# Redesigning a nanobody against a Lysobacter HPF/RaiA protein

The nanobody covers a stretch of beta sheet on its target, along with an adjoining loop and part of a helix. The target is an HPF/RaiA family ribosome-associated protein from Lysobacter, and the sequence used may be just one domain of it. All structures and binding effects here are computed, and nothing has been measured.

Target sequence: MRIEINHDKNIQFDESVERHVRQTLDNTLARFADQVTRVEVHLHDKNAERRGANDRQCLLEAKVEGRPPLAVSDDADSIGAAITGAAKKLQRRLDTDLGRLH

Starting nanobody: EVQLVESGGGLVEAGGSLRLSCVASGLTSSIIAMAWFRQVPGQEREFVSHIILIGGSTYYADSVKGRFTISRDNAKNAMYLQMNELKPDDTAVYYCAAVNPGSGYLTDEDKYDFWGQGTQVTVSS

Here is the predicted structure of the unmutated complex.
Amino acid sequence: MRIEINHDKNIQFDESVERHVRQTLDNTLARFADQVTRVEVHLHDKNAERRGANDRQCLLEAKVEGRPPLAVSDDADSIGAAITGAAKKLQRRLDTDLGRLH
Amino acid sequence: EVQLVESGGGLVEAGGSLRLSCVASGLTSSIIAMAWFRQVPGQEREFVSHIILIGGSTYYADSVKGRFTISRDNAKNAMYLQMNELKPDDTAVYYCAAVNPGSGYLTDEDKYDFWGQGTQVTVSS
């Protein structure tokens, strides 16, 4: 499973954040590794244009064999929480779409 | 409030090209994707292409892949569809659409919250 990470300029992105993203996705999506070929991660900081809670956003776009791309997103107070929330949403949707074949 | 206005439709001979434009106003930073759909009268809307606003990732329906190119100009808040090698089967009303955050397939019309009025494309043989 390939992971590509994109972020806007307002995100402080370092090796620790990259490792967290990769570990979270690898752990959360482990049982779909044979079917999900690529996950694109898009990190956005809404703070520069807005006030309010949950101003960090993570969008995941998953390339699934034999299916159109699946997109999920989550907003949270931190990048770490947004990544975790989006990964869980993606896992739940993949369970629904792929797991019912069991 | 998000408003989407399409333009650039018209009559063109088979094998020709057109470029559709979608000018957006009121876009918020929470909108994640924009798309083109098309509809022949009496049929459901058919997905054509989408673009993810952060990072610019694109996806195309198989029927247009290699002939159509979606792009965006952030400075003008505009999205474009370059349509090459047009066929009579491409005749339809083309709609611009946008979506707020959520989960699902961006190829599904039900996923999109905001729609333009449509622009007619007619390809003659």

Numbering is sequential along each chain and follows no antibody scheme. At the start, the binder's CDR1 and CDR2 lie on the sheet around target H42, H44 and L59. CDR3 forms backbone hydrogen bonds with target A71 and S73, and its Y105 reaches the target's loop and helix. Each variant is compared with the parent sequence, meaning the best design up to that point.

## I to N at position 54, G to M at position 104

This variant ranks lower, with no reliable docking prediction. In the parent, CDR2's I54 rests on target H42 and H44, while CDR3's G104 bonds backbone to backbone with target A71. Asparagine gives up a hydrophobic surface and methionine adds bulk at the strand pairing, so either could be responsible.

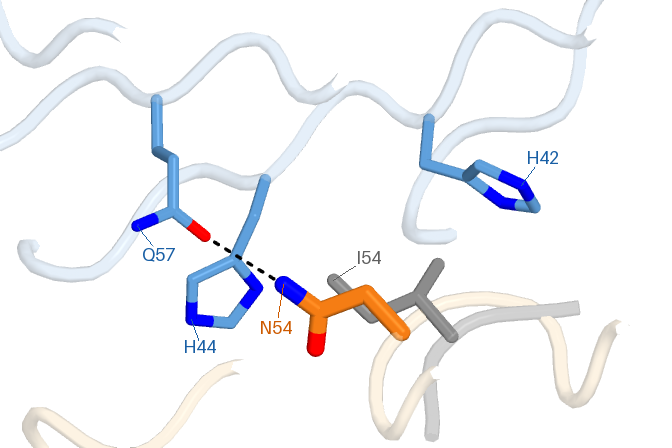
Position 54, I to N, near target H42, H44 and Q57, with the old side chain gray, the new one orange and target residues blue. Dashes in these pictures mark polar contacts in a single prediction; some don't hold up in repeat predictions, and the text doesn't count them.

## Y to M at position 59, L to Y at position 106, T to S at position 107

These replacements are expected to reduce affinity. The original residues, Y59 in CDR2 and L106 and T107 in CDR3, touch target P69, A71 and P68 respectively. Reshaping these contacts together may spoil the fit, but the variant's placement is too uncertain to tell.

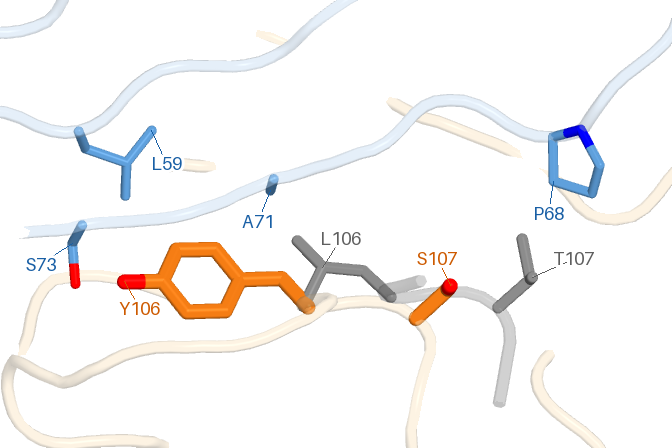
L to Y at position 106 and T to S at position 107, near target P68 and A71.

## S to E at position 103, Y to H at position 105

The ranking hardly moves, and the parent stays. In its CDR3, S103 touches target V72, while Y105 lies against target P68, P69, L70 and R93 and hydrogen-bonds to D97. Histidine offers a smaller ring and glutamate adds charge. Their effects might cancel, though there is no dependable pose to check.

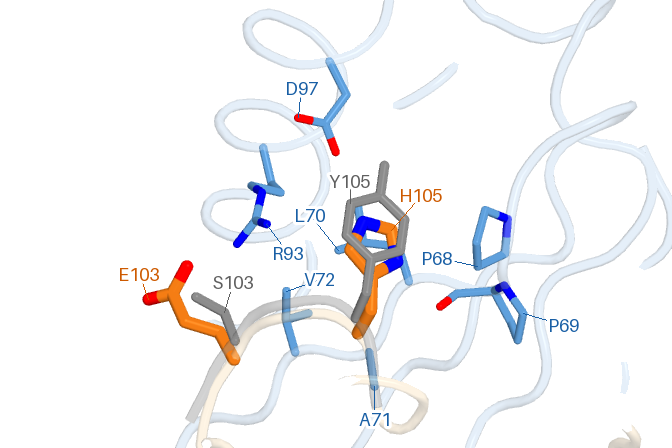
Y to H at position 105 and S to E at position 103, near target P68, V72, R93 and D97.

## S to K at position 57, P to R at position 101, L to E at position 106

This combination ranks lower and cannot be placed with confidence. Charges replace CDR2's S57, which hydrogen-bonds to target E40, and CDR3's P101 and L106, which graze target Q57 and S73 and cover A71, respectively. Burying charge is costly, so glutamate against alanine is one suspect.

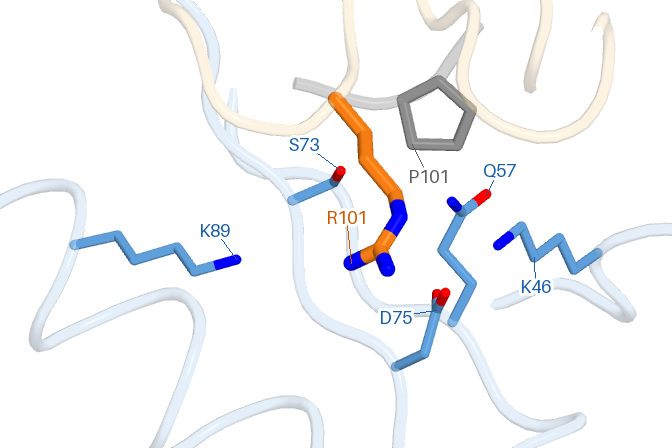
P to R at position 101, near target Q57, S73 and D75.

## P to S at position 101, S to E at position 103

This CDR3 pair ranks far higher and becomes the parent sequence. Binder S101, like the proline, only brushes target S73. E103 keeps the contact with target V72 and adds a hydrogen bond, involving backbone, to R93.

Elsewhere, binder I54 reaches target H7, G55 takes over its hydrogen bond to target H42, and N100 bonds to target Q57, while Y105 leaves target R93. Removing proline may let the loop settle, and glutamate suits the basic helix, but neither replacement is tested alone.

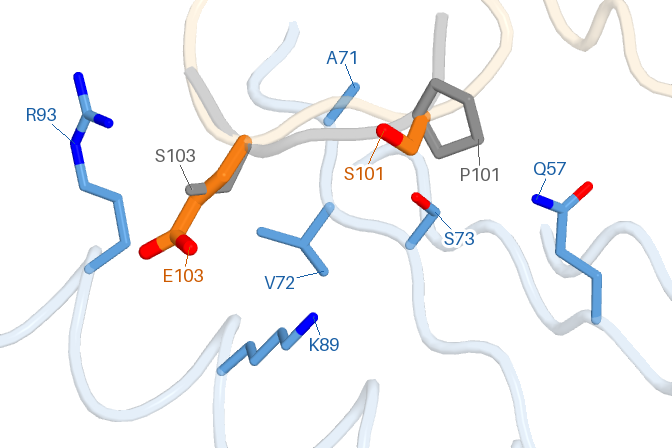
S to E at position 103 and P to S at position 101, near target V72, S73, K89 and R93.

## S to N at position 29, I to V at position 54, G to S at position 102

Together these are expected to enhance affinity, and they join the parent sequence. In CDR1, N29 keeps a bond to target H44 and trades contacts with E49 for a hydrogen bond to the K46 backbone. In CDR2, V54 retains isoleucine's packing on target N6, H7, H42 and H44 and recovers the H42 bond from binder G55.

In CDR3, S102 preserves the bonds to target S73 and adds packing and a hydrogen bond at A71, plausibly tightening the strand pairing. Binder E103 also shifts from target V72 into a salt bridge with K89. The credit cannot be divided.

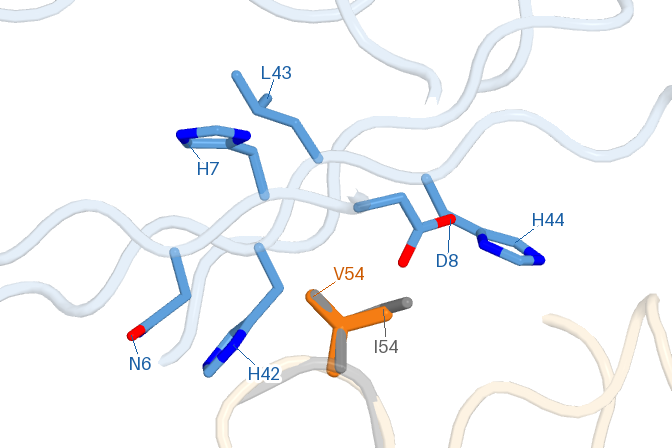
I to V at position 54, near target N6, H7, H42 and H44.

## N to D at position 29, H to R at position 50, G to W at position 104

The variant ranks far lower. Binder D29 loses asparagine's hydrogen bonds and sits near the like charge of target E49. In CDR2, R50 turns a marginal contact with target E61 into a salt bridge, and binder W104 keeps the A71 backbone bond while touching target V72.

However, binder I32, I52 and V54 lose packing on target L59, H42 and N6 respectively. Repulsion or added bulk may unseat the nanobody despite the new contacts.

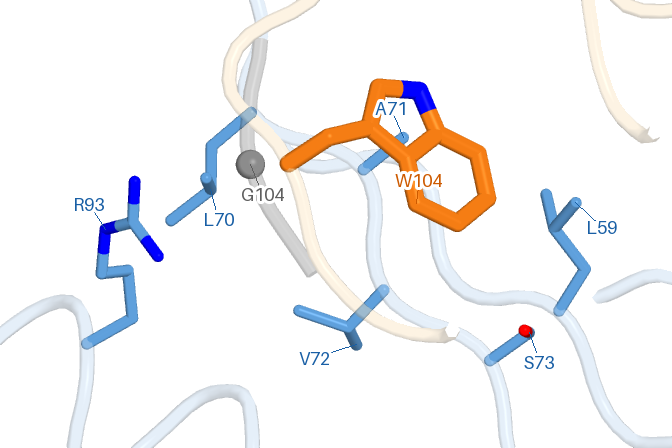
G to W at position 104, near target L70, A71 and V72.

## I to M at position 32, Y to E at position 59, S to Y at position 101

A reduction in affinity is expected here. CDR1's M32 still touches target L59, and binder Y101 remains peripheral. Binder E59 forms a salt bridge with target K63 and keeps P69, but loses P68. Binder T107 also leaves P68, although Y105 gains a bond to target R67. The new polar contacts may not repay the lost proline packing.

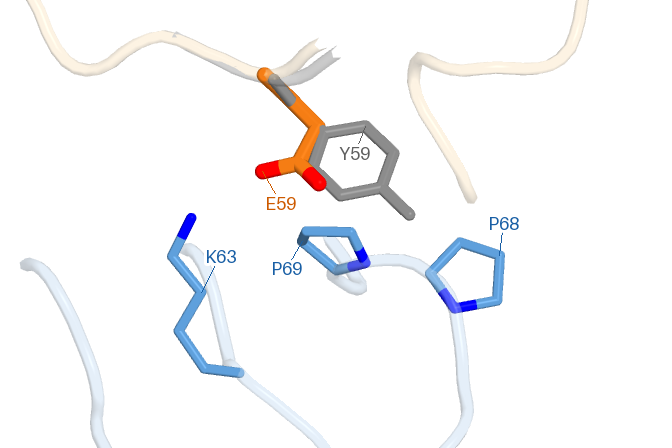
Y to E at position 59, near target K63, P68 and P69.

## I to V at position 32, Y to N at position 105, L to F at position 106

These replacements rank far lower, and no trustworthy pose emerges. The parent's I32 and L106 cover target L59 and A71, while its Y105 spans target P68, P69, L70 and D97. Asparagine cannot match that ring's reach, which makes it a plausible culprit, though an unproven one.

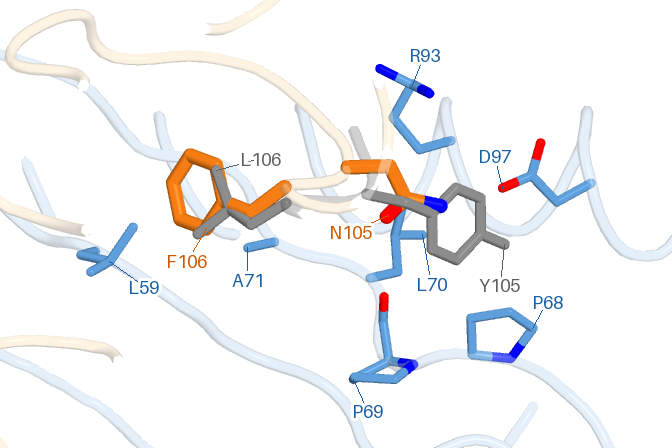
Y to N at position 105 and L to F at position 106, near target P68, L70, A71 and D97.

## L to R at position 53

This single CDR2 replacement ranks higher and is carried forward. Leucine has no consistent target contact, whereas arginine both lies against target H44 and hydrogen-bonds to it. Binder I32 also picks up target Q57, and V54 picks up L43. A long side chain with a polar tip appears well suited to reaching this histidine.

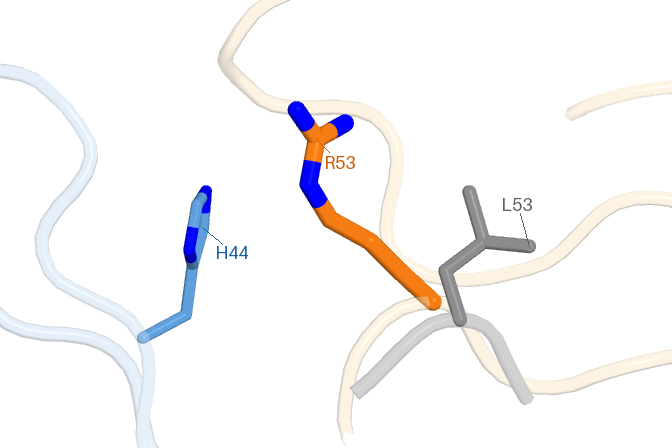
L to R at position 53, beside target H44.

## R to G at position 53, V to P at position 54, S to N at position 102

Affinity is expected to drop sharply. Binder G53 gives up target H44, and P54 keeps only packing on H42, losing the hydrogen bond. Binder N102 preserves serine's hydrogen bonds but not its packing on target A71.

Binder I52 also moves from target H42 and L59 to E61, and K111 approaches the like-charged target R93. The stripped CDR2 contacts probably explain much of the fall.

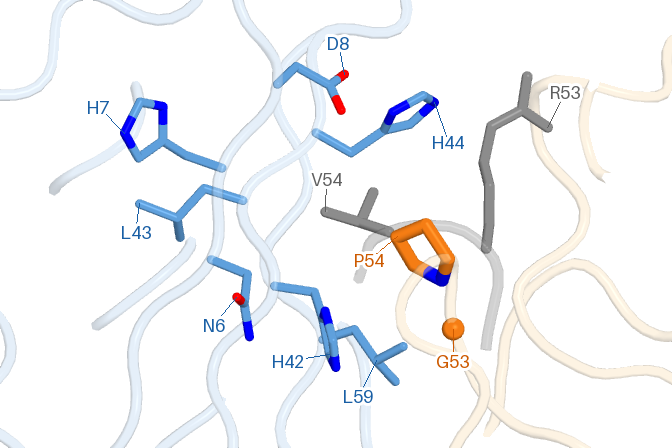
V to P at position 54 and R to G at position 53, near target H7, H42 and H44.

## Y to F at position 59

The ranking is essentially unchanged, so the parent keeps tyrosine. Phenylalanine rests on target P68 and P69 just as before. Aromatic rings stack well against proline, and the hydroxyl seems to add little here.

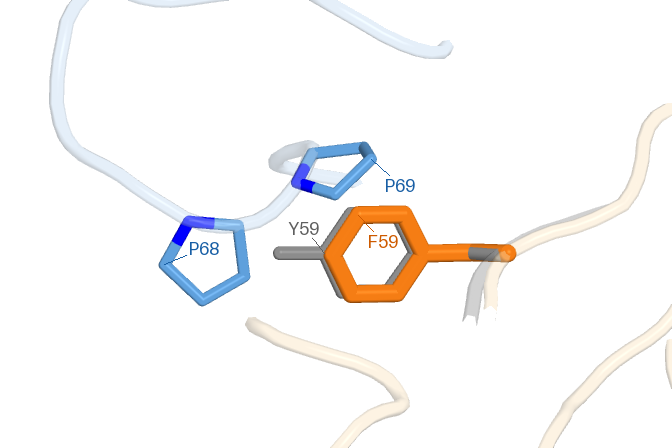
Y to F at position 59, beside target P68 and P69.

## Y to E at position 59, S to F at position 101, G to R at position 104

This set ranks far lower, with its binding mode unresolved. It removes the ring on target P68 and P69, enlarges a residue that only skims target S73, and puts a long cation where glycine pairs with target A71. Crowding or repulsion from target R93 is possible, but no cause is isolated.

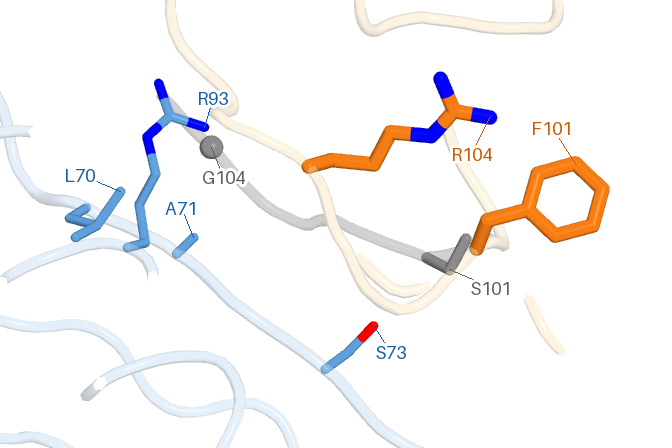
G to R at position 104 and S to F at position 101, overlaid on the parent's pose near target A71, S73 and R93.

## S to G at position 101, E to N at position 103

Little change in affinity is expected, and the parent is retained. Binder G101 grazes target S73 as serine does. N103 loses both the packing and the salt bridge with target K89 but keeps the hydrogen bond to R93. The salt bridge therefore looks dispensable, unless glycine compensates.

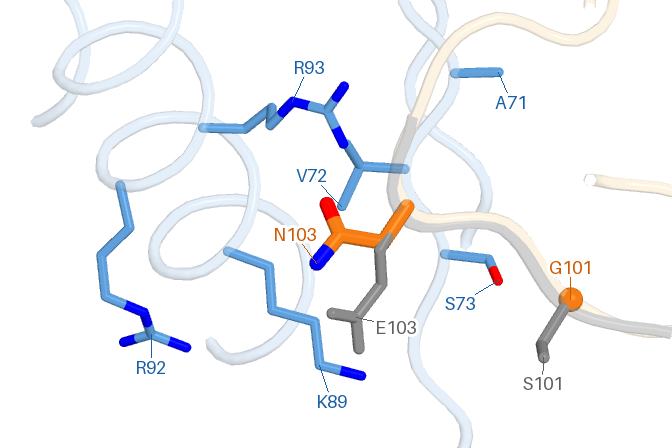
E to N at position 103 and S to G at position 101, near target S73, K89 and R93.

## L to P at position 106

Proline here ranks far lower. It still touches target A71, but binder E103 loses its salt bridge and K111 moves close to target R93. Since that bridge seems dispensable, the contacts explain the size of the drop poorly. Proline's restricted backbone may distort CDR3.

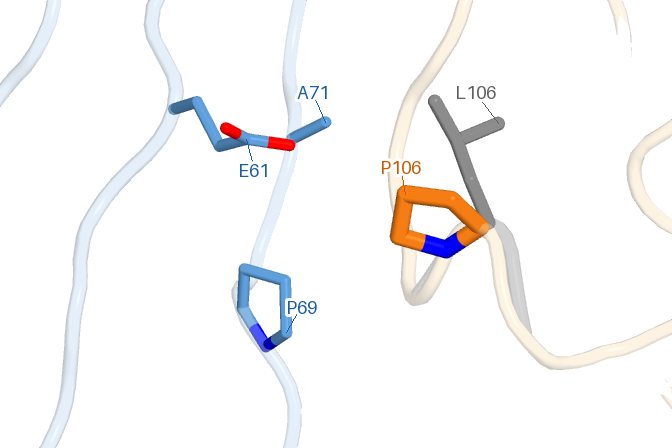
L to P at position 106, near target E61, P69 and A71.

## V to F at position 54

This replacement is expected to reduce affinity. Phenylalanine keeps target H42 and H44 but loses N6, H7 and L43. Binder R53 stops packing on H44, S57 loses its bond to target E40, and I32 leaves target Q57. The ring seems too large for valine's niche.

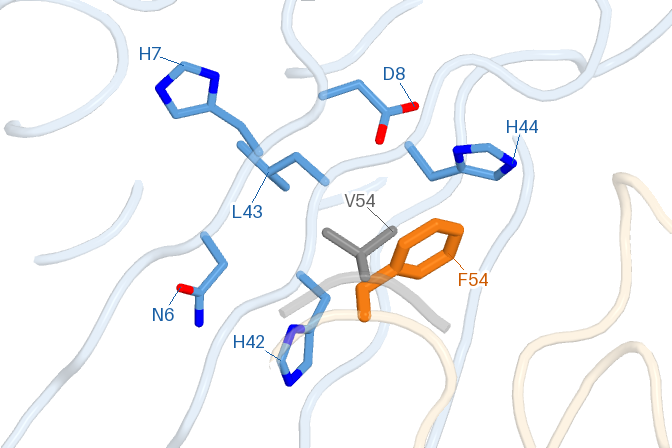
V to F at position 54, near target N6, H7, H42, L43 and H44.

## E to Y at position 103, G to K at position 104

The pair ranks far lower and yields no convincing pose. Tyrosine removes the acid facing target K89, and lysine adds bulk and positive charge at the A71 pairing. Every variant that replaces binder G104 ranks below its parent, though always with other replacements present.

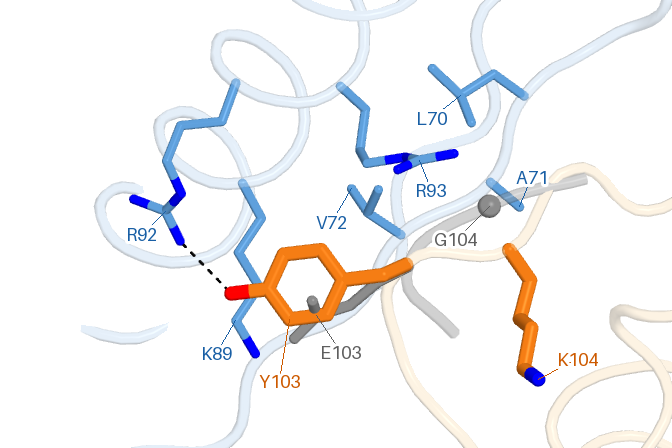
E to Y at position 103 and G to K at position 104, near target A71, K89 and R93.

## V to N at position 54

Asparagine ranks lower. It holds none of valine's target contacts steadily, and binder I32 loses target Q57. The two side chains are similar in size, so this site appears to need hydrophobic character as well.

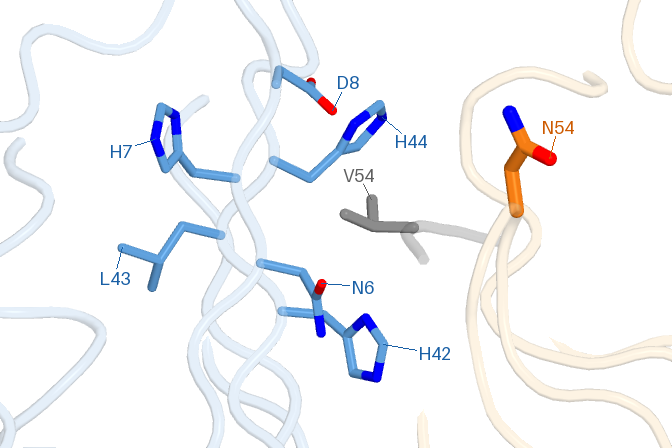
V to N at position 54, near target H7, H42 and H44.

## V to W at position 54

Tryptophan is expected to reduce affinity. It touches target H42, H44 and L59 but abandons N6, H7, L43 and the H42 hydrogen bond. Binder I32, R53 and S57 lose the same contacts as with phenylalanine, again suggesting that bulk displaces CDR2.

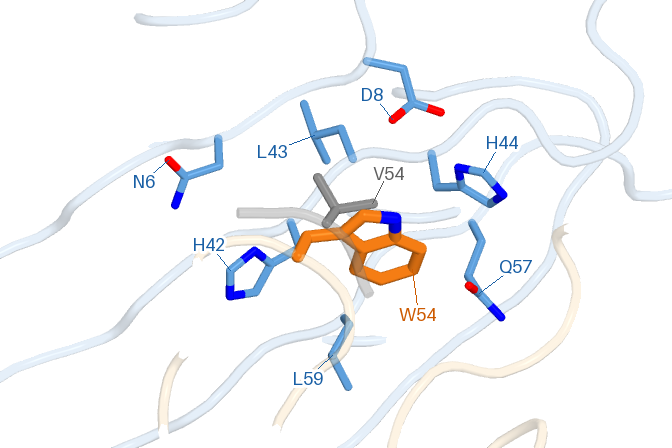
V to W at position 54, near target H42, H44 and L59.

## What this target wants from a binder

The best design is the parent established by L to R at position 53, which also carries N29, V54, S101, S102 and E103. It ranks far higher than the start, and its interface is predicted with confidence.

Final nanobody: EVQLVESGGGLVEAGGSLRLSCVASGLTNSIIAMAWFRQVPGQEREFVSHIIRVGGSTYYADSVKGRFTISRDNAKNAMYLQMNELKPDDTAVYYCAAVNSSEGYLTDEDKYDFWGQGTQVTVSS

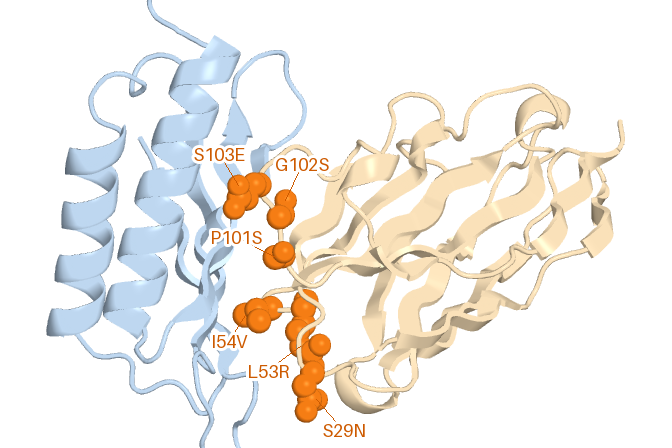
The final complex, with the target pale blue, the binder pale orange and side chains that differ from the start as orange spheres.

Around target H42 and H44, the predictions favor a compact, branched hydrophobic residue at binder position 54 and arginine at 53. Against target P68 and P69, they favor an aromatic ring at 59, either tyrosine or phenylalanine.

Along target A71 and S73, they favor intact backbone pairing, with serine at binder position 102, glycine at 104 and leucine at 106. Position 101 tolerates serine or glycine, and 103 glutamate or asparagine, though that evidence comes from combined replacements. Binder Y105 bridges the target's loop and helix, but is never tested alone.

The clearest things to avoid are large aromatics or asparagine at binder position 54 and proline at 106. Bulk at 104 and an acid at 29 or 59 are also suspect. In these predictions, a new salt bridge is no guarantee of improvement when existing packing is lost.